# Minibinder interface with a gammaproteobacterial metal-dependent phosphohydrolase

Target, a metal-dependent phosphohydrolase from Gammaproteobacteria: MPTFSCEDYEEAMINFIAKEMNQDLAHDMNHVFRVVKTAKQLCKAEGAMLEVVLPAAYLHDCFSFPKNHPERSKSSAIAAEKALSFLEGLGYPSEYFDAIHHSILAHSYSANITPKTLEAKVVQDADRLDALGAIGIARCLQVSSN

Starting binder: MSLKEELKNVVTRLFRKALKERGYSDEEIDKIIEEVKNHPQKLQKTVELINVPLIIEFRKNPKLEEIFLKL

A model of the two together, with the target as the first chain:
């Protein structure tokens, strides 16, 4: 019997997120690819379910209110619902939907939702590290040993 | 040793390990680390070498993550 492989859906997820990202498309897609790369590596290292982590990492930013929007904290909930609608139309196995929804919902610090699963924690960690980025790492190296 | 110094030491060690695995000499590594310190945005690909190991270190010692987020 053929087995399910979430990687078979990767091209569709990339095409979807590329359509949904904002005006700085190249910059936003670089963020998505970095988050996915880190999340895949963490997933393998910690034994998380790739079937949950992969779509959550690709789709976590498919909706976002502008900076300082009064409802900015609701962005991850809207993104989670939008991502599930897309995955349902794609025929992605629905057994993963609750976990994917939670992982997208909980990824945003501003939503103030504690990750309940290893998969959600993996996606949150990958996203947070990318948001601090190279500047955050440089600050660590700049610490004085006085 | 302060937690900030411990975080610096962890980050430095992770870079040295990753770059040694890629065949860089200690002298080359010292120069690369200094370049990351001074021009981090030019060296995004180099910074990415330690992303996963750094997260794993933070799981072992969450107080280091707290300091990292506050720097």
């Amino acid at each position: 019997m053929p087995t399910f492989s979430c990687e078979d859906y990767e091209e569709a997820m990339i095409n979807f997120i590329a359509k949904e990202m904002n005006q700085d498309l190249a910059h936003d897609m670089n963020h998505v690819f970095r988050v996915v790369k880190t999340a895949k590596q963490l997933c393998k290292a910690e034994g998380a379910m790739l079937e949950v982590v992969l779509p959550a990492a690709y789709l976590h930013d498919c909706f976002s209110f502008p900076k300082n929007h009064p409802e900015r904290s609701k962005s991850s909930a809207i993104a989670a619902e939008k991502a599930l609608s897309f995955l349902e139309g794609l025929g992605y196995p629905s057994e993963y939907f609750d976990a994917i929804h939670h992982s997208i919902l909980a990824h945003s610090y501003s939503a103030n939702i504690t990750p309940k699963t290893l998969e959600a924690k993996v996606v949150q960690d990958a996203d947070r590290l990318d948001a601090l980025g190279a500047i955050g790492i440089a600050r660590c190296l700049q610490v004085s040993s006085n | 040793m302060s937690l900030k110094e411990e975080l610096k030491n962890v980050v430095t060690r992770l870079f040295r390990k990753a770059l040694k695995e890629r065949g860089y000499s200690d002298e080359e590594i010292d120069k690369i680390i200094e370049e990351v310190k001074n021009h981090p945005q030019k060296l995004q690909k180099t910074v990415e070498l330690i992303n996963v190991p750094l997260i794993i270190e933070f799981r072992k010692n969450p107080k280091l993550e707290e300091i990292f987020l506050k720097l």

All structures and binding effects here are computed predictions, not experimental measurements.

## Binder helices 3 and 4

The first step combines Arg59Asn and Phe68Leu in the binder, and predicted affinity falls. On helix 3, Arg59 forms salt bridges with the target's Glu46 and Asp125, whereas neutral Asn hydrogen-bonds to its Lys121. On helix 4, the smaller Leu68 keeps the target's Leu132 and Cys140 but loses Leu129, Gly136 and Ile137. Either loss could be responsible, and the starting binder remains the parent sequence.

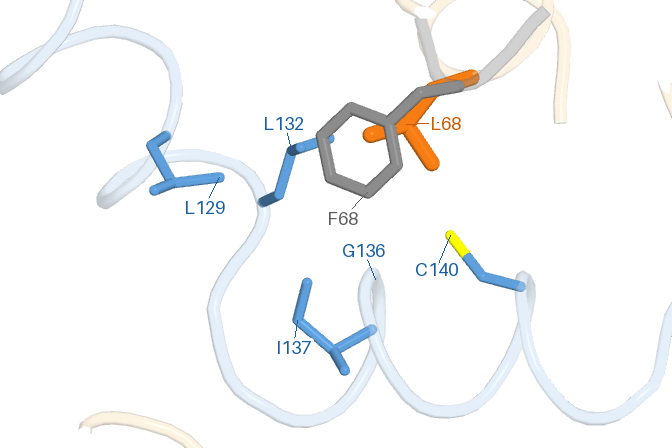
Phe68Leu, old side chain in gray and new in orange, with the target's Leu129, Leu132, Gly136, Ile137 and Cys140 in blue. Dashes in these pictures mark polar contacts in a single prediction; only those that persist from model to model count as bonds in the text.

## Helix 1 and other contacts near the target's C-terminus

With Leu7Lys and Leu71Met, the binder is predicted to bind much more weakly, and no reliable complex emerges. Both leucines, on helix 1 and at the C-terminus, lie against the target's Cys140. Burying a charged lysine there may be costly, though neither mutation is tested alone.

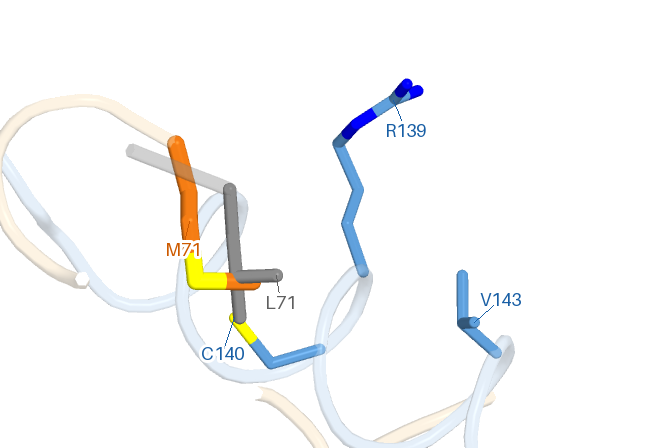
Leu71Met beside the target's Arg139, Cys140 and Val143.

Val11Phe with Leu71Tyr is predicted to impair binding severely, leaving the binder's placement uncertain. Val11, on helix 1, rests on the target's Cys140 and Leu141, and Leu71 on its Arg139 and Cys140. Either aromatic ring might crowd this patch.

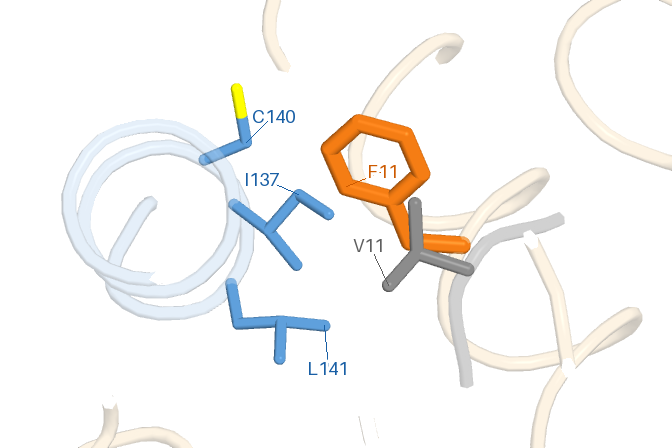
Val11Phe near the target's Ile137, Cys140 and Leu141.

Computed binding goes down for Phe15Met with Gln41Ile. On helix 1, Phe15 covers the target's Ile137 and Leu141, but Met only grazes Ile137. The binder's residue 41, on helix 3, meets the target's Ile135 as either Gln or Ile. Lost hydrophobic cover at 15 is a plausible, unconfirmed cause.

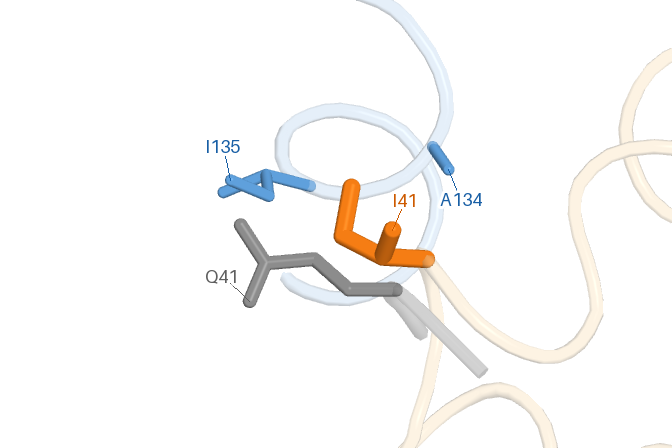
Gln41Ile beside the target's Ala134 and Ile135.

Leu71Tyr alone leaves predicted affinity essentially unchanged and is not kept. Tyr preserves the contacts with the target's Arg139 and Cys140, including the binder backbone's hydrogen bond to Arg139, while helix 1 trades some contacts for others. This points to Val11Phe as the damaging member of the earlier pair.

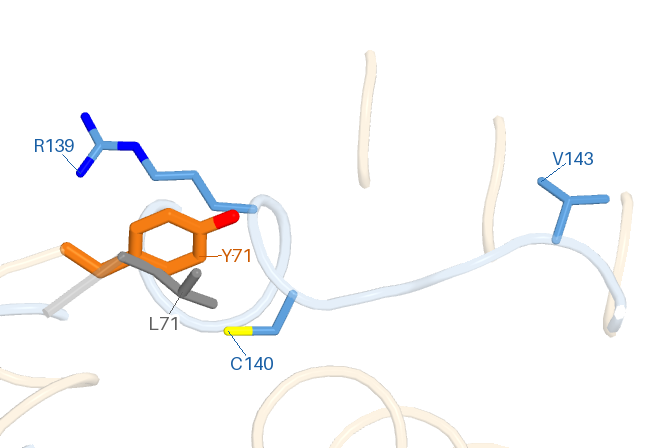
Leu71Tyr with the target's Arg139, Cys140 and Val143.

## Along helix 3

Val52Gln makes predicted affinity fall sharply, and the complex cannot be modelled with confidence. Val52 sits mid-helix against the target's Gln41 and Leu42, where a longer, polar side chain probably fits poorly.

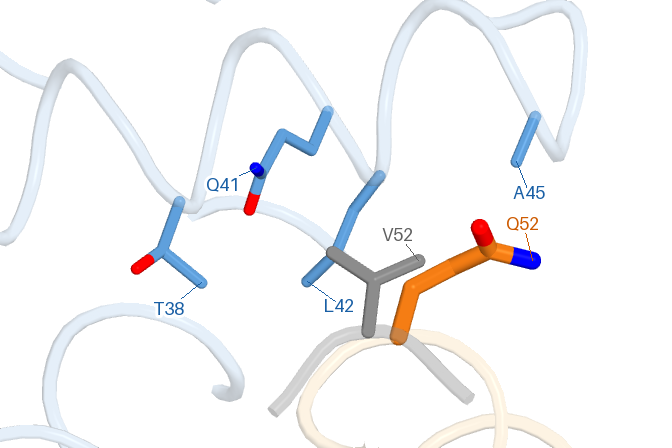
Val52Gln facing the target's Thr38, Gln41, Leu42 and Ala45.

The binder carrying Pro40His and Arg59Gln is predicted to bind far worse, with no dependable binding position. Pro40, at the start of helix 3, nestles against the target's Ala134, Ile135 and Ala138. His is bulkier and more polar, and Gln59 cannot form arginine's salt bridges, so both are suspects.

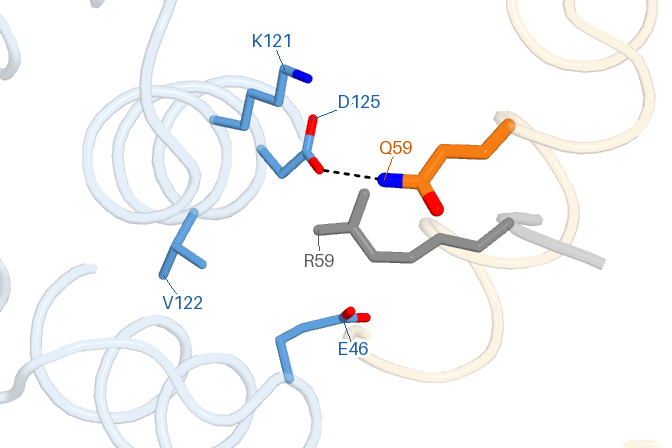
Arg59Gln near the target's Glu46, Lys121, Val122 and Asp125.

Phe58Trp is predicted to improve binding. The binder's Phe58 has no consistent target contact, while the larger Trp just reaches the target's Leu129. The binder's Leu69 also gains contact with the target's Arg128, so the benefit may be partly indirect. Trp58 joins the parent sequence.

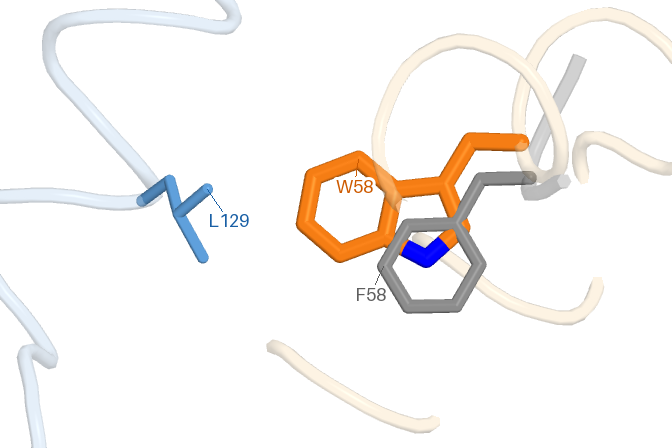
Phe58Trp beside the target's Leu129.

After Glu48Gln, the binder is predicted to bind more weakly. Gln lies closer against the target's Arg34 than Glu does, but it lacks the negative charge that likely suits Arg34 and the neighbouring target Lys37. Glu48 stays.

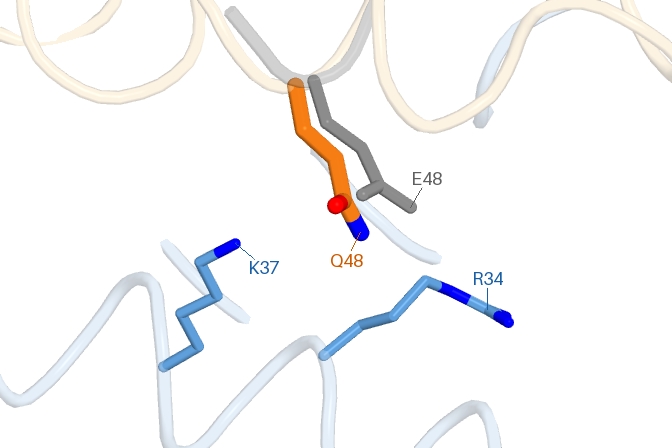
Glu48Gln facing the target's Arg34 and Lys37.

## Around the target's residues 128 to 142

Computed binding drops steeply with Val11Phe and Pro40Asn, and the binder finds no convincing placement. Phe11 again may overfill the space by the target's Cys140 and Leu141, while polar Asn replaces the proline ring that meets its Ala134, Ile135 and Ala138. Their effects cannot be separated.

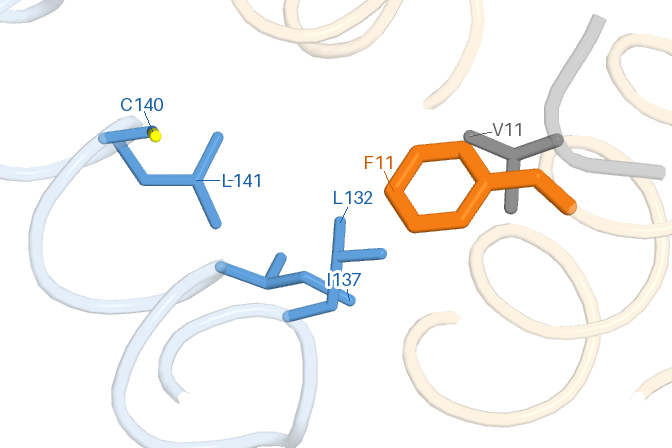
Val11Phe among the target's Leu132, Ile137, Cys140 and Leu141.

Lys37Thr together with Phe68Trp is predicted to bind much worse. On the binder's helix 2, Thr37 retains contact with the target's Leu141 and the backbone hydrogen bond to its Gln142. Trp68 hydrogen-bonds to the backbone of the target's Gly136 but no longer lies against Ile137. These modest changes do not explain so large a loss.

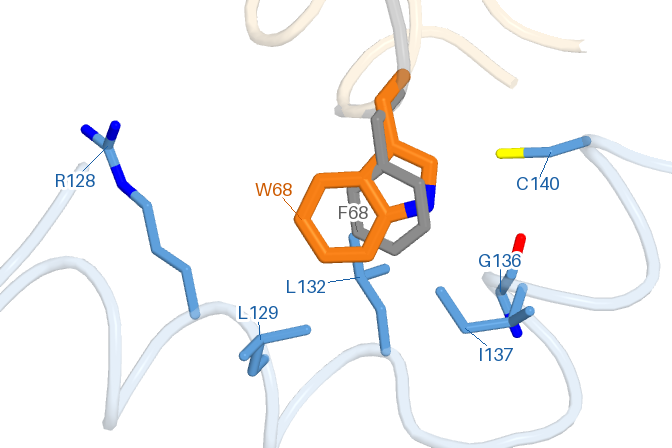
Phe68Trp with the target's Arg128, Leu129, Leu132, Gly136, Ile137 and Cys140.

Predicted affinity rises with Ile56Leu and Leu69Tyr. On helix 3, Ile56 only brushes the target's Leu42 and Ala45, whereas Leu settles against its Glu46. On helix 4, Tyr69 keeps the target's Arg128, adds Leu132 and hydrogen-bonds to the backbone of Leu129. Tyrosine's ring and hydroxyl seem suited to this mixed surface, but either mutation could contribute. Both enter the parent sequence.

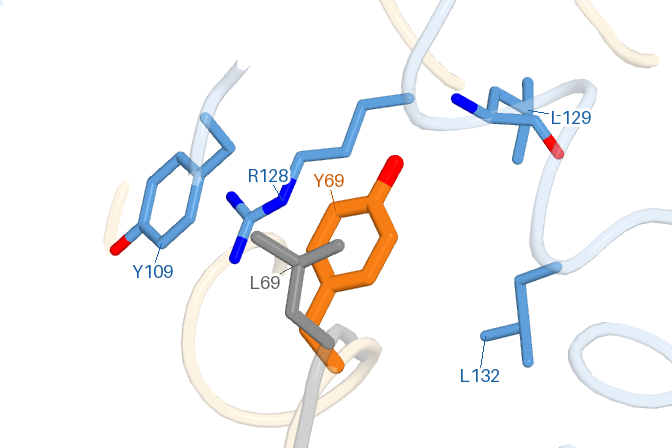
Leu69Tyr near the target's Tyr109, Arg128, Leu129 and Leu132.

## Helices 1 and 3

Phe15Trp with Glu48Thr is predicted to impair binding greatly. Trp15 meets the target's Ile137, as Phe does. Thr48 contacts the target's Leu129 instead of skirting its Arg34 and Lys37, and the binder's Lys4, Val11 and Arg59 lose some contact. Removing the charge at 48 may again matter, though the larger ring could also shift the binder.

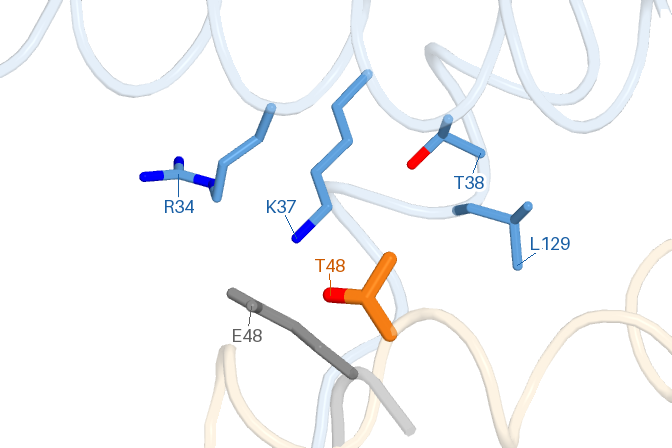
Glu48Thr with the target's Arg34, Lys37, Thr38 and Leu129.

With Val52Ala alone, computed binding goes far down and the binding position becomes uncertain. Ala offers less hydrophobic surface to the target's Gln41 and Leu42, which may leave a gap in this parent sequence.

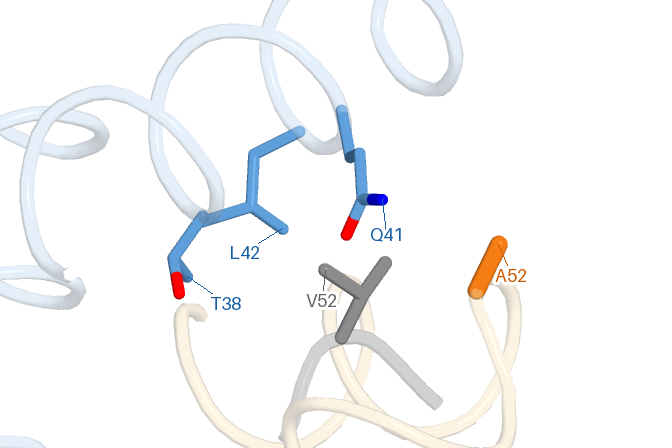
Val52Ala, laid onto the earlier design's pose, by the target's Thr38, Gln41 and Leu42.

Leu7Phe plus Pro40Arg is predicted to bind far more weakly, giving no trustworthy complex. Phe adds bulk by the target's Cys140, and Arg brings a long, charged side chain to its nonpolar Ala134, Ile135 and Ala138. Either could disrupt the fit.

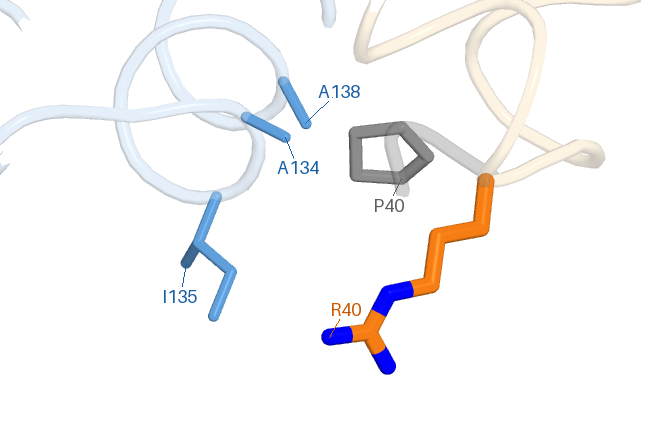
Pro40Arg against the target's Ala134, Ile135 and Ala138.

Predicted affinity falls heavily for Pro40Gly with Arg59Tyr, again without a well-defined complex. Gly removes the proline's ring and may loosen the start of helix 3. Tyr has no positive charge to pair with the target's Glu46 and Asp125. The loss cannot be assigned to one mutation.

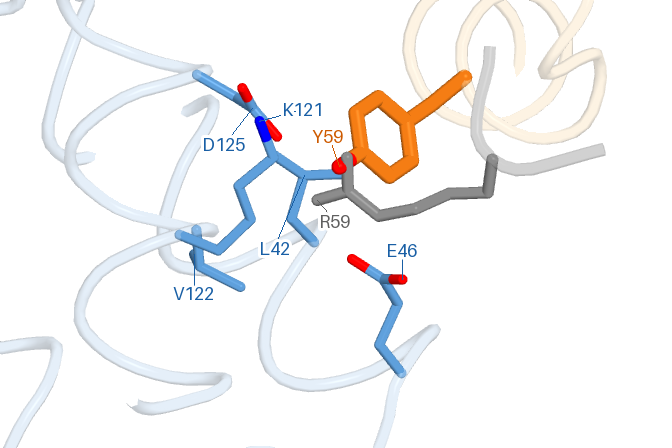
Arg59Tyr, laid onto the earlier design's pose, near the target's Leu42, Glu46, Lys121 and Asp125.

The pair Asn51Gln and Val52Ala is predicted to bind more tightly, and both are kept. On helix 3, Gln51 meets the target's Leu129 as Asn does, and Ala52 retains valine's contacts with its Gln41 and Leu42. Since Val52Ala alone is strongly unfavorable in the predictions, Gln51 makes the difference alongside Ala52. Its extra length may compensate for the smaller neighbour, but the unchanged contacts do not show how, and Asn51Gln is untested alone.

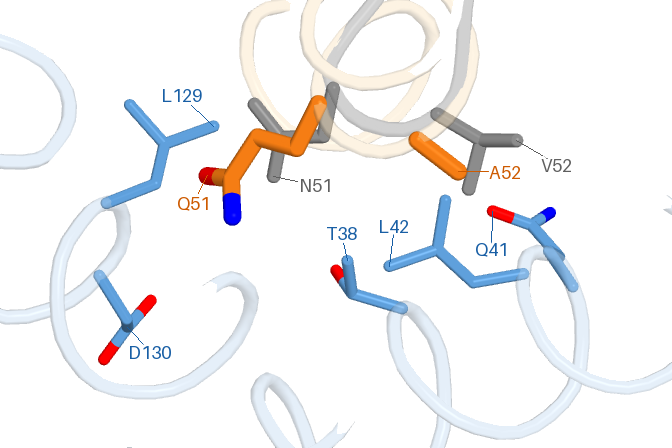
Asn51Gln and Val52Ala with the target's Thr38, Gln41, Leu42, Leu129 and Asp130.

## The whole complex

The best design carries Asn51Gln, Val52Ala, Ile56Leu, Phe58Trp and Leu69Tyr. It has a confidently modelled interface and is predicted to bind far better than the starting binder.

Final binder: MSLKEELKNVVTRLFRKALKERGYSDEEIDKIIEEVKNHPQKLQKTVELIQAPLILEWRKNPKLEEIFYKL

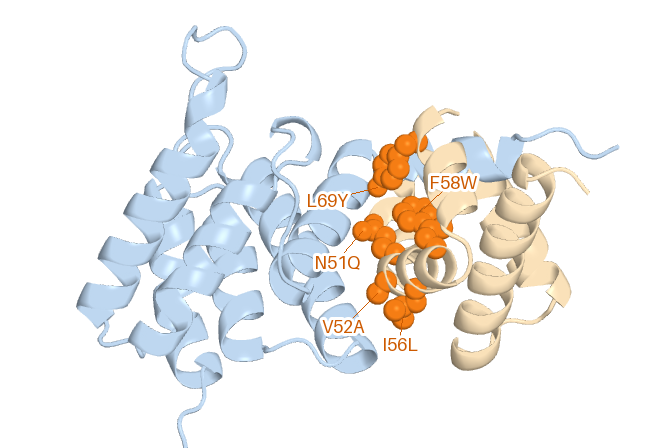
The final complex, with the target pale blue, the binder pale orange and side chains that differ from the start as orange spheres.

## What this target wants from a binder

The predictions favor close-fitting nonpolar side chains over the target's surface from Leu129 to Leu141. The binder supplies Leu7, Val11, Phe15, Pro40 and Phe68, supported by Ile33, Val36, Val47, Ile50, Leu54 and Ile55. Every variant that changes position 7, 11, 15, 40 or 68 is predicted to bind worse, although each has a second mutation. The case against extra bulk is clearest at 11, while position 71 tolerates Tyr.

Near the target's charged residues, the predictions favor opposite charges: binder Arg59 for Glu46 and Asp125, and binder Glu48 for Arg34 and Lys37, the latter forming a salt bridge in the final model. Neutral replacements are best avoided.

Computed gains come with binder Trp58, perhaps indirectly, and with Leu56 and Tyr69 together, the tyrosine offering both a ring and a hydrogen bond. Opposite the target's Gln41 and Leu42, the predictions favor a small nonpolar residue at binder position 52, chosen with its neighbour: Val with Asn51 or, better, Ala with Gln51. With Asn51 in place, both Gln and Ala at 52 are to be avoided.